Side-chain preferences of a minibinder against the GTP-binding protein Era

A phenylalanine on a helix near the N terminus marked the binding site on the GTP-binding protein Era from Acetobacteraceae. A 73-residue minibinder surrounded this ring with its first and third helices. Structures and binding changes alike came from computer prediction, and none was measured experimentally.

Target sequence: MFYGLKTGFWVRATLRHLNQNGLVAVLAHKGDEDAGSVFIVLNGRDGKIAVVREQGATWHRQAFEDNGEESAMVQATAYLERQKRYDPDLWIIEVDVLDSAHPLENEMPTRRFSRDD

Starting binder sequence: SDEERLRKIKILGEILIPMVPDEKIKQEMMKEFKKLVEEGDLEGLPKLAKEAEKQYFEAMKMMEEAEKKNGLN

Structure prediction before any mutation:
Amino acid sequence: MFYGLKTGFWVRATLRHLNQNGLVAVLAHKGDEDAGSVFIVLNGRDGKIAVVREQGATWHRQAFEDNGEESAMVQATAYLERQKRYDPDLWIIEVDVLDSAHPLENEMPTRRFSRDD
Amino acid sequence: SDEERLRKIKILGEILIPMVPDEKIKQEMMKEFKKLVEEGDLEGLPKLAKEAEKQYFEAMKMMEEAEKKNGLN
């Protein structure tokens, strides 16, 4: 029976995988090695940003785009800073993509397994 | 869908097993991974992933112990 991988192992393996598949992916913030939640920032060449975060055994996507007062980057940075203040154990990965709508969720392994619970 | 689940499990093996530092163990695990995928054994694949994790952290612990033995601070 298997419930999940340690976050640090999963993050390092995932970074290797993304970079091997031609994406520029970096670790922007190191969190808790065992149980930290993962946030992935998609920096789009389309001028938009998406944040894909763990939510249980799945991923939640939140988009940011220029709104006349703040750029997408300022909005996403403020969002991530608030999340880090609330939970300093989180991890942040940053990935450069052509389109912020890139379905990265479909290209990553699951960190939590299985119907064998 | 079963197709999506299998694809994510294949991705899992392709990224986790290469993280194992010992080349002999890595090759043995890759061979087992391919067999489990061919058989569609979805129960065995999570166990293999946890074994890869174990091997990775055991190697990290050995490297840390070697650094202490060499007096590196």

Each mutant was built from and compared with the reference, the best design up to that point. All mutations were in the binder.

L12K left predicted binding unchanged. In helix 1, Leu12 had rested against target Pro109 and Phe113. Lysine kept these contacts, presumably through its aliphatic stem, and added a hydrogen bond to the backbone of target Arg112 and a salt bridge with Asp117. Losses elsewhere may have offset these additions, and leucine was retained.

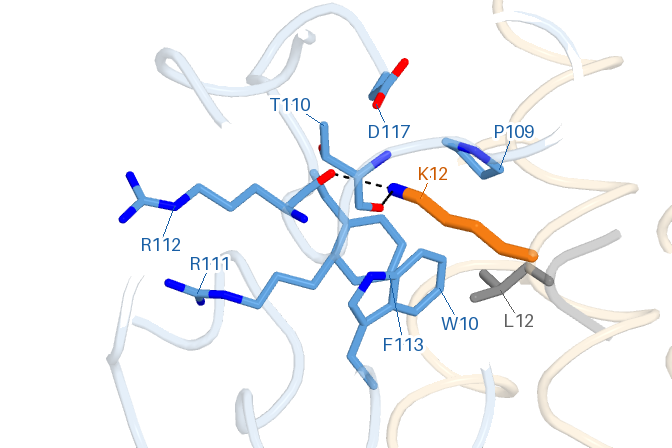
L12K, with the old side chain in gray, the new one in orange and target residues including Pro109, Arg112, Phe113 and Asp117 in blue. Here and below, any dashes link polar atoms that lie close in one sampled model; a bond that most other predictions lack is treated as absent in the text.

L42F with E53L greatly reduced predicted binding, and the binder could not be placed reliably. Its loop residue Leu42 had made no stable contact, whereas Glu53 in helix 3 had met target Leu5, Lys6 and Phe9 and hydrogen-bonded to the Lys6 backbone. A leucine side chain cannot form that bond, a plausible cause, although neither mutation was tested alone.

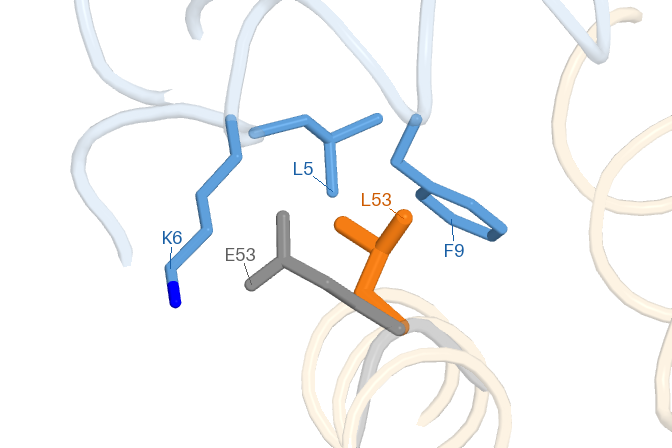
E53L, overlaid on the reference pose, beside target Leu5, Lys6 and Phe9.

With K8Q and E53A, predicted binding was reduced and the binding mode was uncertain. Lys8 in helix 1 had only grazed target Glu105, Met108 and Pro109. Alanine removed both bulk and hydrogen-bonding capacity from position 53, again suggesting a role for the link to target Lys6.

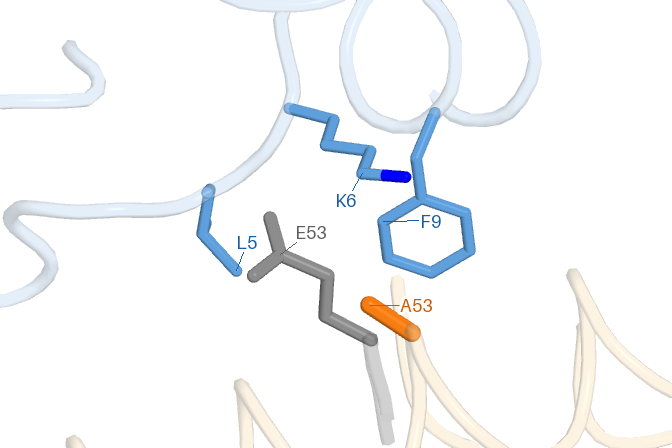
E53A with target Leu5, Lys6 and Phe9.

M19I made no appreciable difference to predicted binding and was not kept. The shorter, branched side chain in helix 1 still reached target Phe9, Arg12 and Ala13 but no longer Arg16, a contact that appeared dispensable.

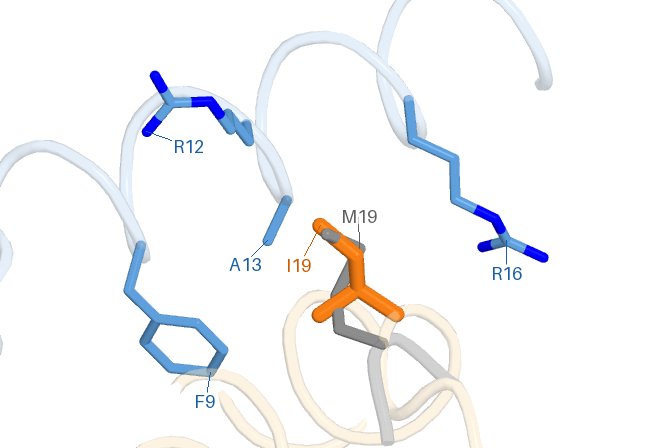
M19I among target Phe9, Arg12, Ala13 and Arg16.

The combination R5M, R7H, L12R and Y56R reduced predicted binding sharply and gave no dependable complex. Binder Arg7 had bonded to the backbone of target Asn106, while Leu12 and Tyr56 had covered target Phe113 and Phe9, respectively. Burying arginines there could be costly, but lysine had been tolerated at position 12, and the cause remained unresolved.

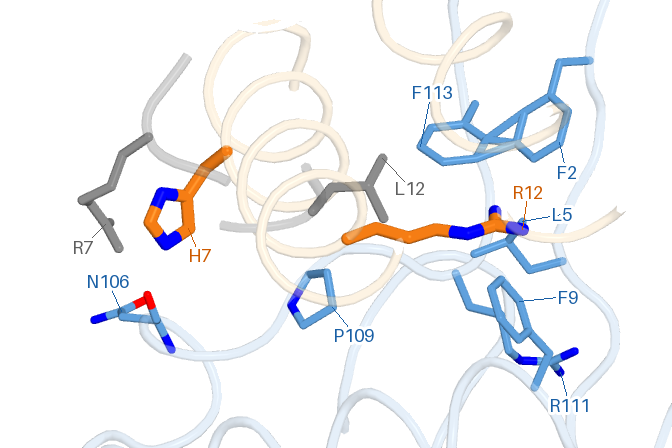
L12R and R7H, overlaid on the reference pose, near target Asn106, Pro109 and Phe113.

L16K alone caused a large reduction in predicted binding and left the pose undefined. Leu16 in helix 1 had sat against target Leu5 and Phe9. These nonpolar neighbors probably offered nothing to compensate for stripping water from a charged amine.

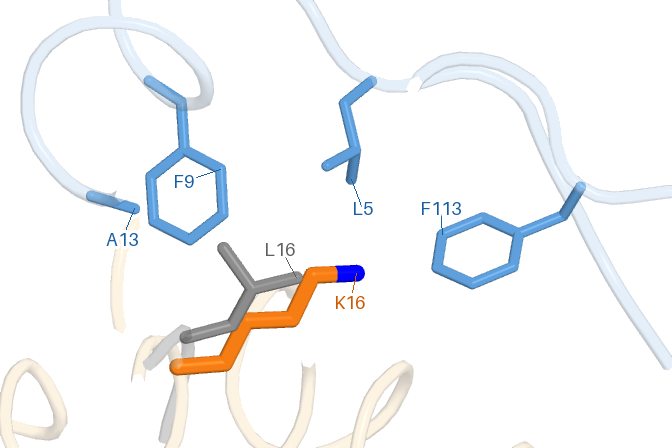
L16K with target Leu5, Phe9, Ala13 and Phe113.

A49I with E53Q greatly improved predicted binding, and this mutant became the reference. In helix 3, Gln53 preserved the glutamate's contacts, including the bond to the target Lys6 backbone. Ala49 had touched target Phe113, whereas Ile49 only brushed Leu5. Along helix 1, Lys8 and Ile9 gained contacts with target Pro109 and Phe113, respectively, while Arg7, Ile11 and Ile15 lost some packing. The larger residue at 49 may have adjusted how the helices sat, but the contacts did not explain the size of the gain.

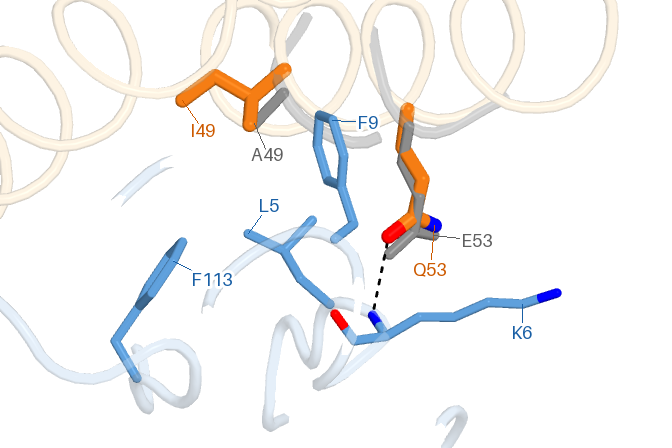
E53Q and A49I beside target Leu5, Lys6, Phe9 and Phe113.

For L12M, P18D, P46Y and Q53Y together, predicted binding was strongly reduced. Met12 exchanged target Phe113 for Leu5 and Thr110, Asp18 formed a salt bridge with target Arg16, and both tyrosines reached Phe113. The bond to the target Lys6 backbone survived, but the binder shifted, separating its Lys8 from target Pro109 and its Met19 from target Arg12. The added bulk may have forced a poorer overall fit.

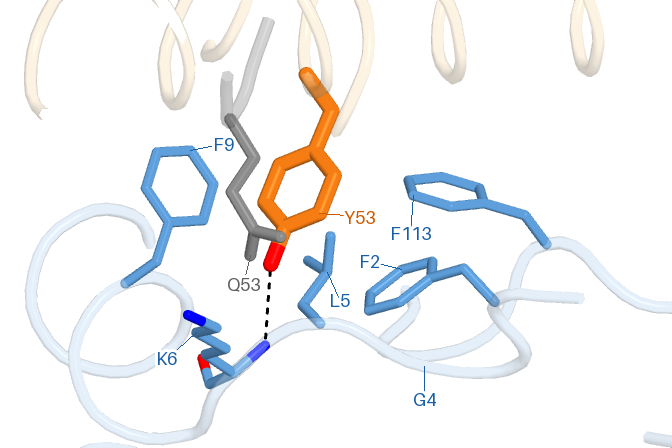
Q53Y with target Leu5, Lys6, Phe9 and Phe113.

A mutant carrying R5I, I15M, Q53E and A59V showed much reduced predicted binding. In helix 1, Ile15 had lain against target Ala13 and His17, whereas methionine traded Ala13 for Thr14. Ile5 met target Arg115, Glu53 kept the glutamine's contacts, and Val59 stayed off the interface. A poorer fit of the long, flexible methionine over the small target alanine was one possible explanation.

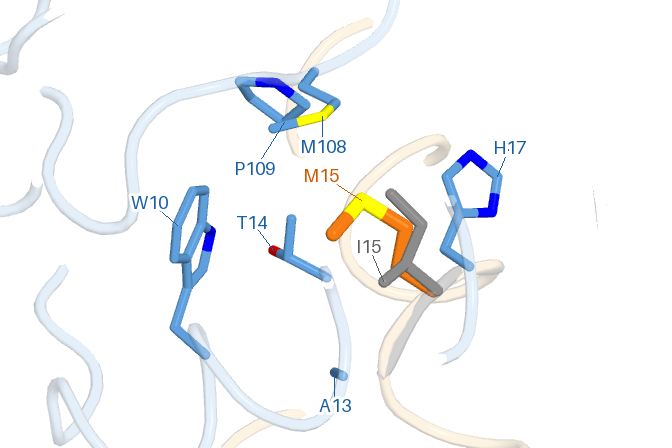
I15M facing target Ala13, Thr14 and His17.

I9F improved predicted binding and was carried forward. Both side chains at this helix 1 position contacted target Phe113, but an aromatic ring probably offered it a broader surface. Binder Leu16 also gained contact with target Ala13.

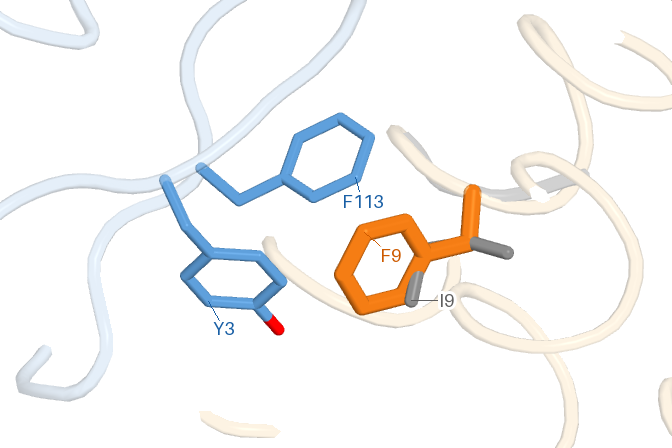
I9F near target Tyr3 and Phe113.

R5I, F9I, I15G and Q53E jointly reduced predicted binding by a wide margin, and no reliable pose emerged. Besides giving up the ring at position 9, this mutant lacked the Ile15 side chain that had met target Ala13, His17 and Met108. Glycine probably left that patch uncovered and may also have destabilized helix 1.

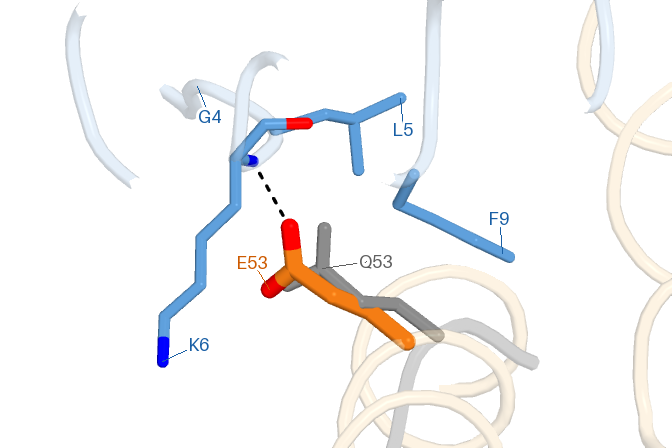
Q53E with target Gly4, Leu5, Lys6 and Phe9.

After S1T, K8L, L16V and F57Y, predicted binding was greatly reduced. Val16 retained target Phe9 but lost Leu5 and Ala13, and binder Ile15 lost target Met108. Leu8 still lay against target Pro109, though without lysine's polar tip. Tyr57 in helix 3 kept target Lys6 and Phe9 and added a hydrogen bond to the Phe9 backbone. These modest changes did not identify a cause.

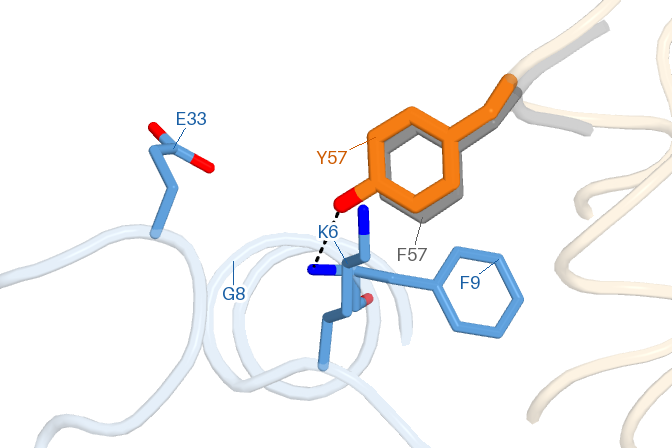
F57Y beside target Lys6, Gly8, Phe9 and Glu33.

With R5M, F9I, I11A and K50L, predicted binding was essentially unchanged, and the reference stood. Ala11 still reached target Pro109. In helix 3, Lys50 had only skimmed the target's N-terminal loop, whereas leucine settled against its Phe2, Gly4 and Leu5, and binder Pro46 and Ile49 also met Phe2. This nonpolar patch may have balanced the loss of the ring at position 9 and of the bond from binder Arg7 to target Asn106.

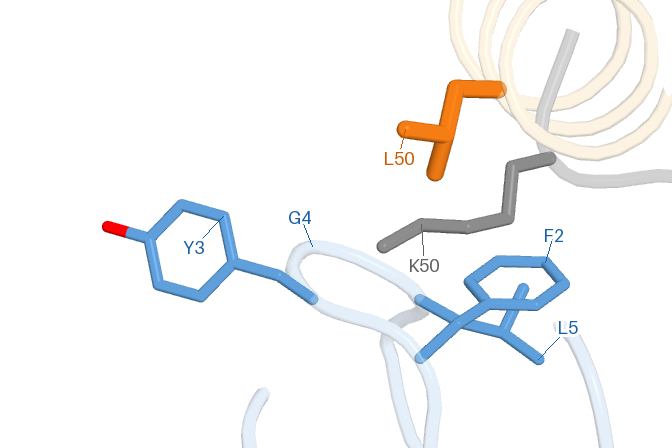
K50L along target Phe2, Tyr3, Gly4 and Leu5.

Q53E by itself left predicted binding about the same and was not adopted. Glutamate made the same contacts as glutamine, and binder Arg5 and Lys50 gained bonds to the backbones of target Ser114 and Gly4, respectively. Both glutamate and glutamine can accept a hydrogen bond, so charge seemed unimportant here. By inference, A49I was the likelier source of the earlier gain, and Q53E an unlikely source of the earlier losses.

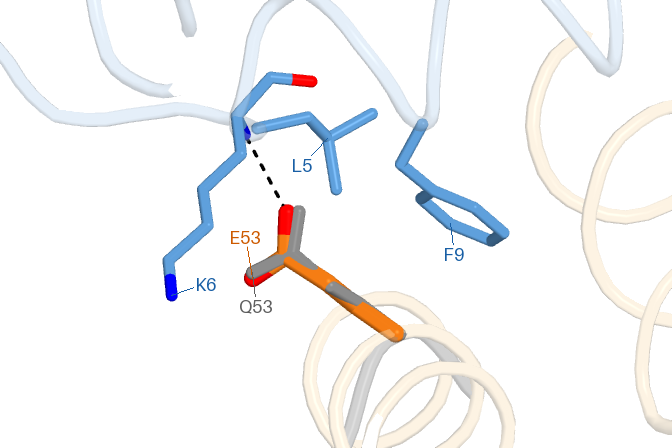
Q53E beside target Leu5, Lys6 and Phe9.

The set L16V, K31A, F33H and Q53E improved predicted binding and supplied the new reference. Val16 again touched only target Phe9, but binder Leu12 now reached target Leu5, Ile49 reached Phe113, and Lys50 bonded to the Gly4 backbone. Positions 31 and 33 in helix 2 made no stable target contact, so any effect was presumably indirect. No single mutation could be credited, particularly as L16V had also appeared in a much poorer mutant.

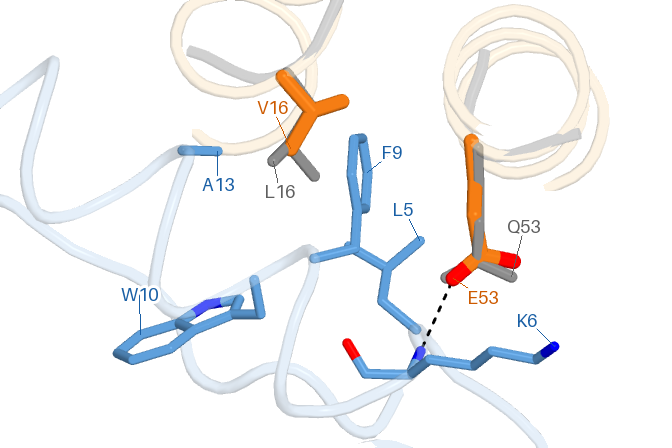
Q53E and L16V with target Leu5, Lys6, Phe9 and Ala13.

E53W reduced predicted binding severely. Tryptophan lay against target Lys6 and Phe9 but lost Leu5 and the backbone hydrogen bond. Its helix 3 neighbors Ile49, Lys50 and Phe57 lost their links to target Phe113, Gly4 and Lys6, respectively. The bulky indole, which lacks an acceptor oxygen, probably held the helix away from the target loop.

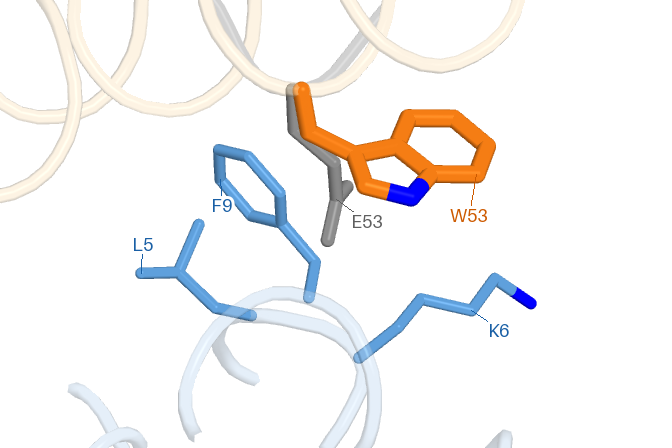
E53W facing target Leu5, Lys6 and Phe9.

Combining R5Y, I11H, I15V and V16F produced a large reduction in predicted binding. Phe16 spread across target Leu5, Phe9, Trp10, Ala13 and Pro109, Val15 exchanged target Met108 for Pro109, and Tyr5 engaged target Arg115 and Asp117. However, binder positions 8 and 11 lost target Pro109, and the hydrogen bonds from Arg7 and Lys8 to target Asn106 and Thr110 disappeared. Crowding at position 16 or the more polar His11 may have unseated helix 1.

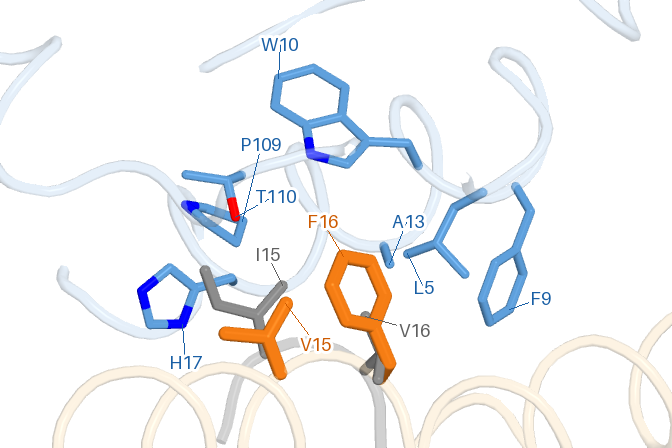
I15V and V16F among target Leu5, Phe9, Trp10, Ala13, His17 and Pro109.

F9L with F57E left predicted binding greatly reduced, with no trustworthy placement of the binder. The pair removed the ring facing target Phe113 and the ring covering target Lys6 and Phe9. Lost aromatic packing and a carboxylate beside a nonpolar surface could both have contributed.

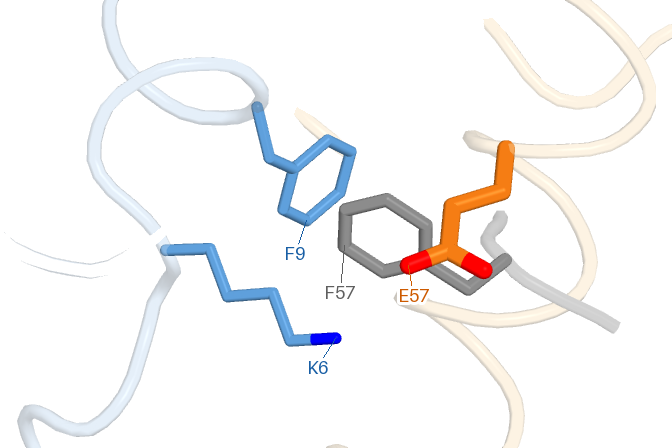
F57E next to target Lys6 and Phe9.

The best design overall carried I9F, L16V, K31A, F33H and A49I, with position 53 back at glutamate. Its interface was modelled with confidence, and predicted binding was greatly improved over the start.

Final binder sequence: SDEERLRKFKILGEIVIPMVPDEKIKQEMMAEHKKLVEEGDLEGLPKLIKEAEKQYFEAMKMMEEAEKKNGLN

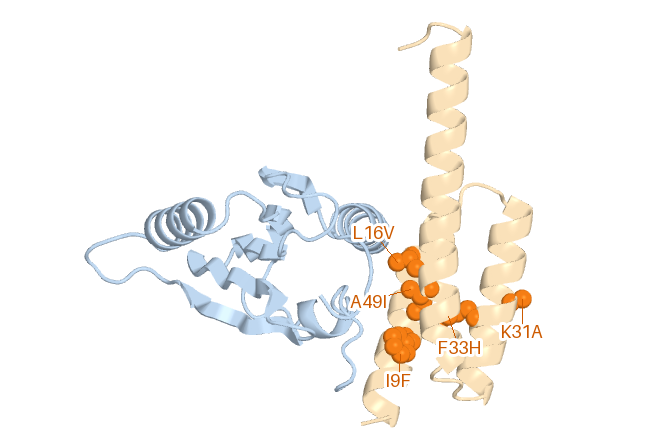
The final complex, with the target in pale blue, the binder in pale orange and side chains that differ from the start as orange spheres.

The predictions favored nonpolar cover for two target rings: Phe9, enclosed by binder Val16, Met19, Tyr56 and Phe57, and Phe113, met by binder Phe9, Leu12, Pro46 and Ile49. They preferred phenylalanine at binder position 9, leucine or valine at 16, and probably isoleucine at 15 and 49. Position 53 was best served by glutamate or glutamine bonded to the target Lys6 backbone, while 12 tolerated lysine and 19 isoleucine. Lysine at 16 and tryptophan at 53 were clearly disfavored. Combined mutations also argued, less directly, against glycine or methionine at 15, phenylalanine at 16, alanine, leucine or tyrosine at 53, and charged residues at 56 and 57.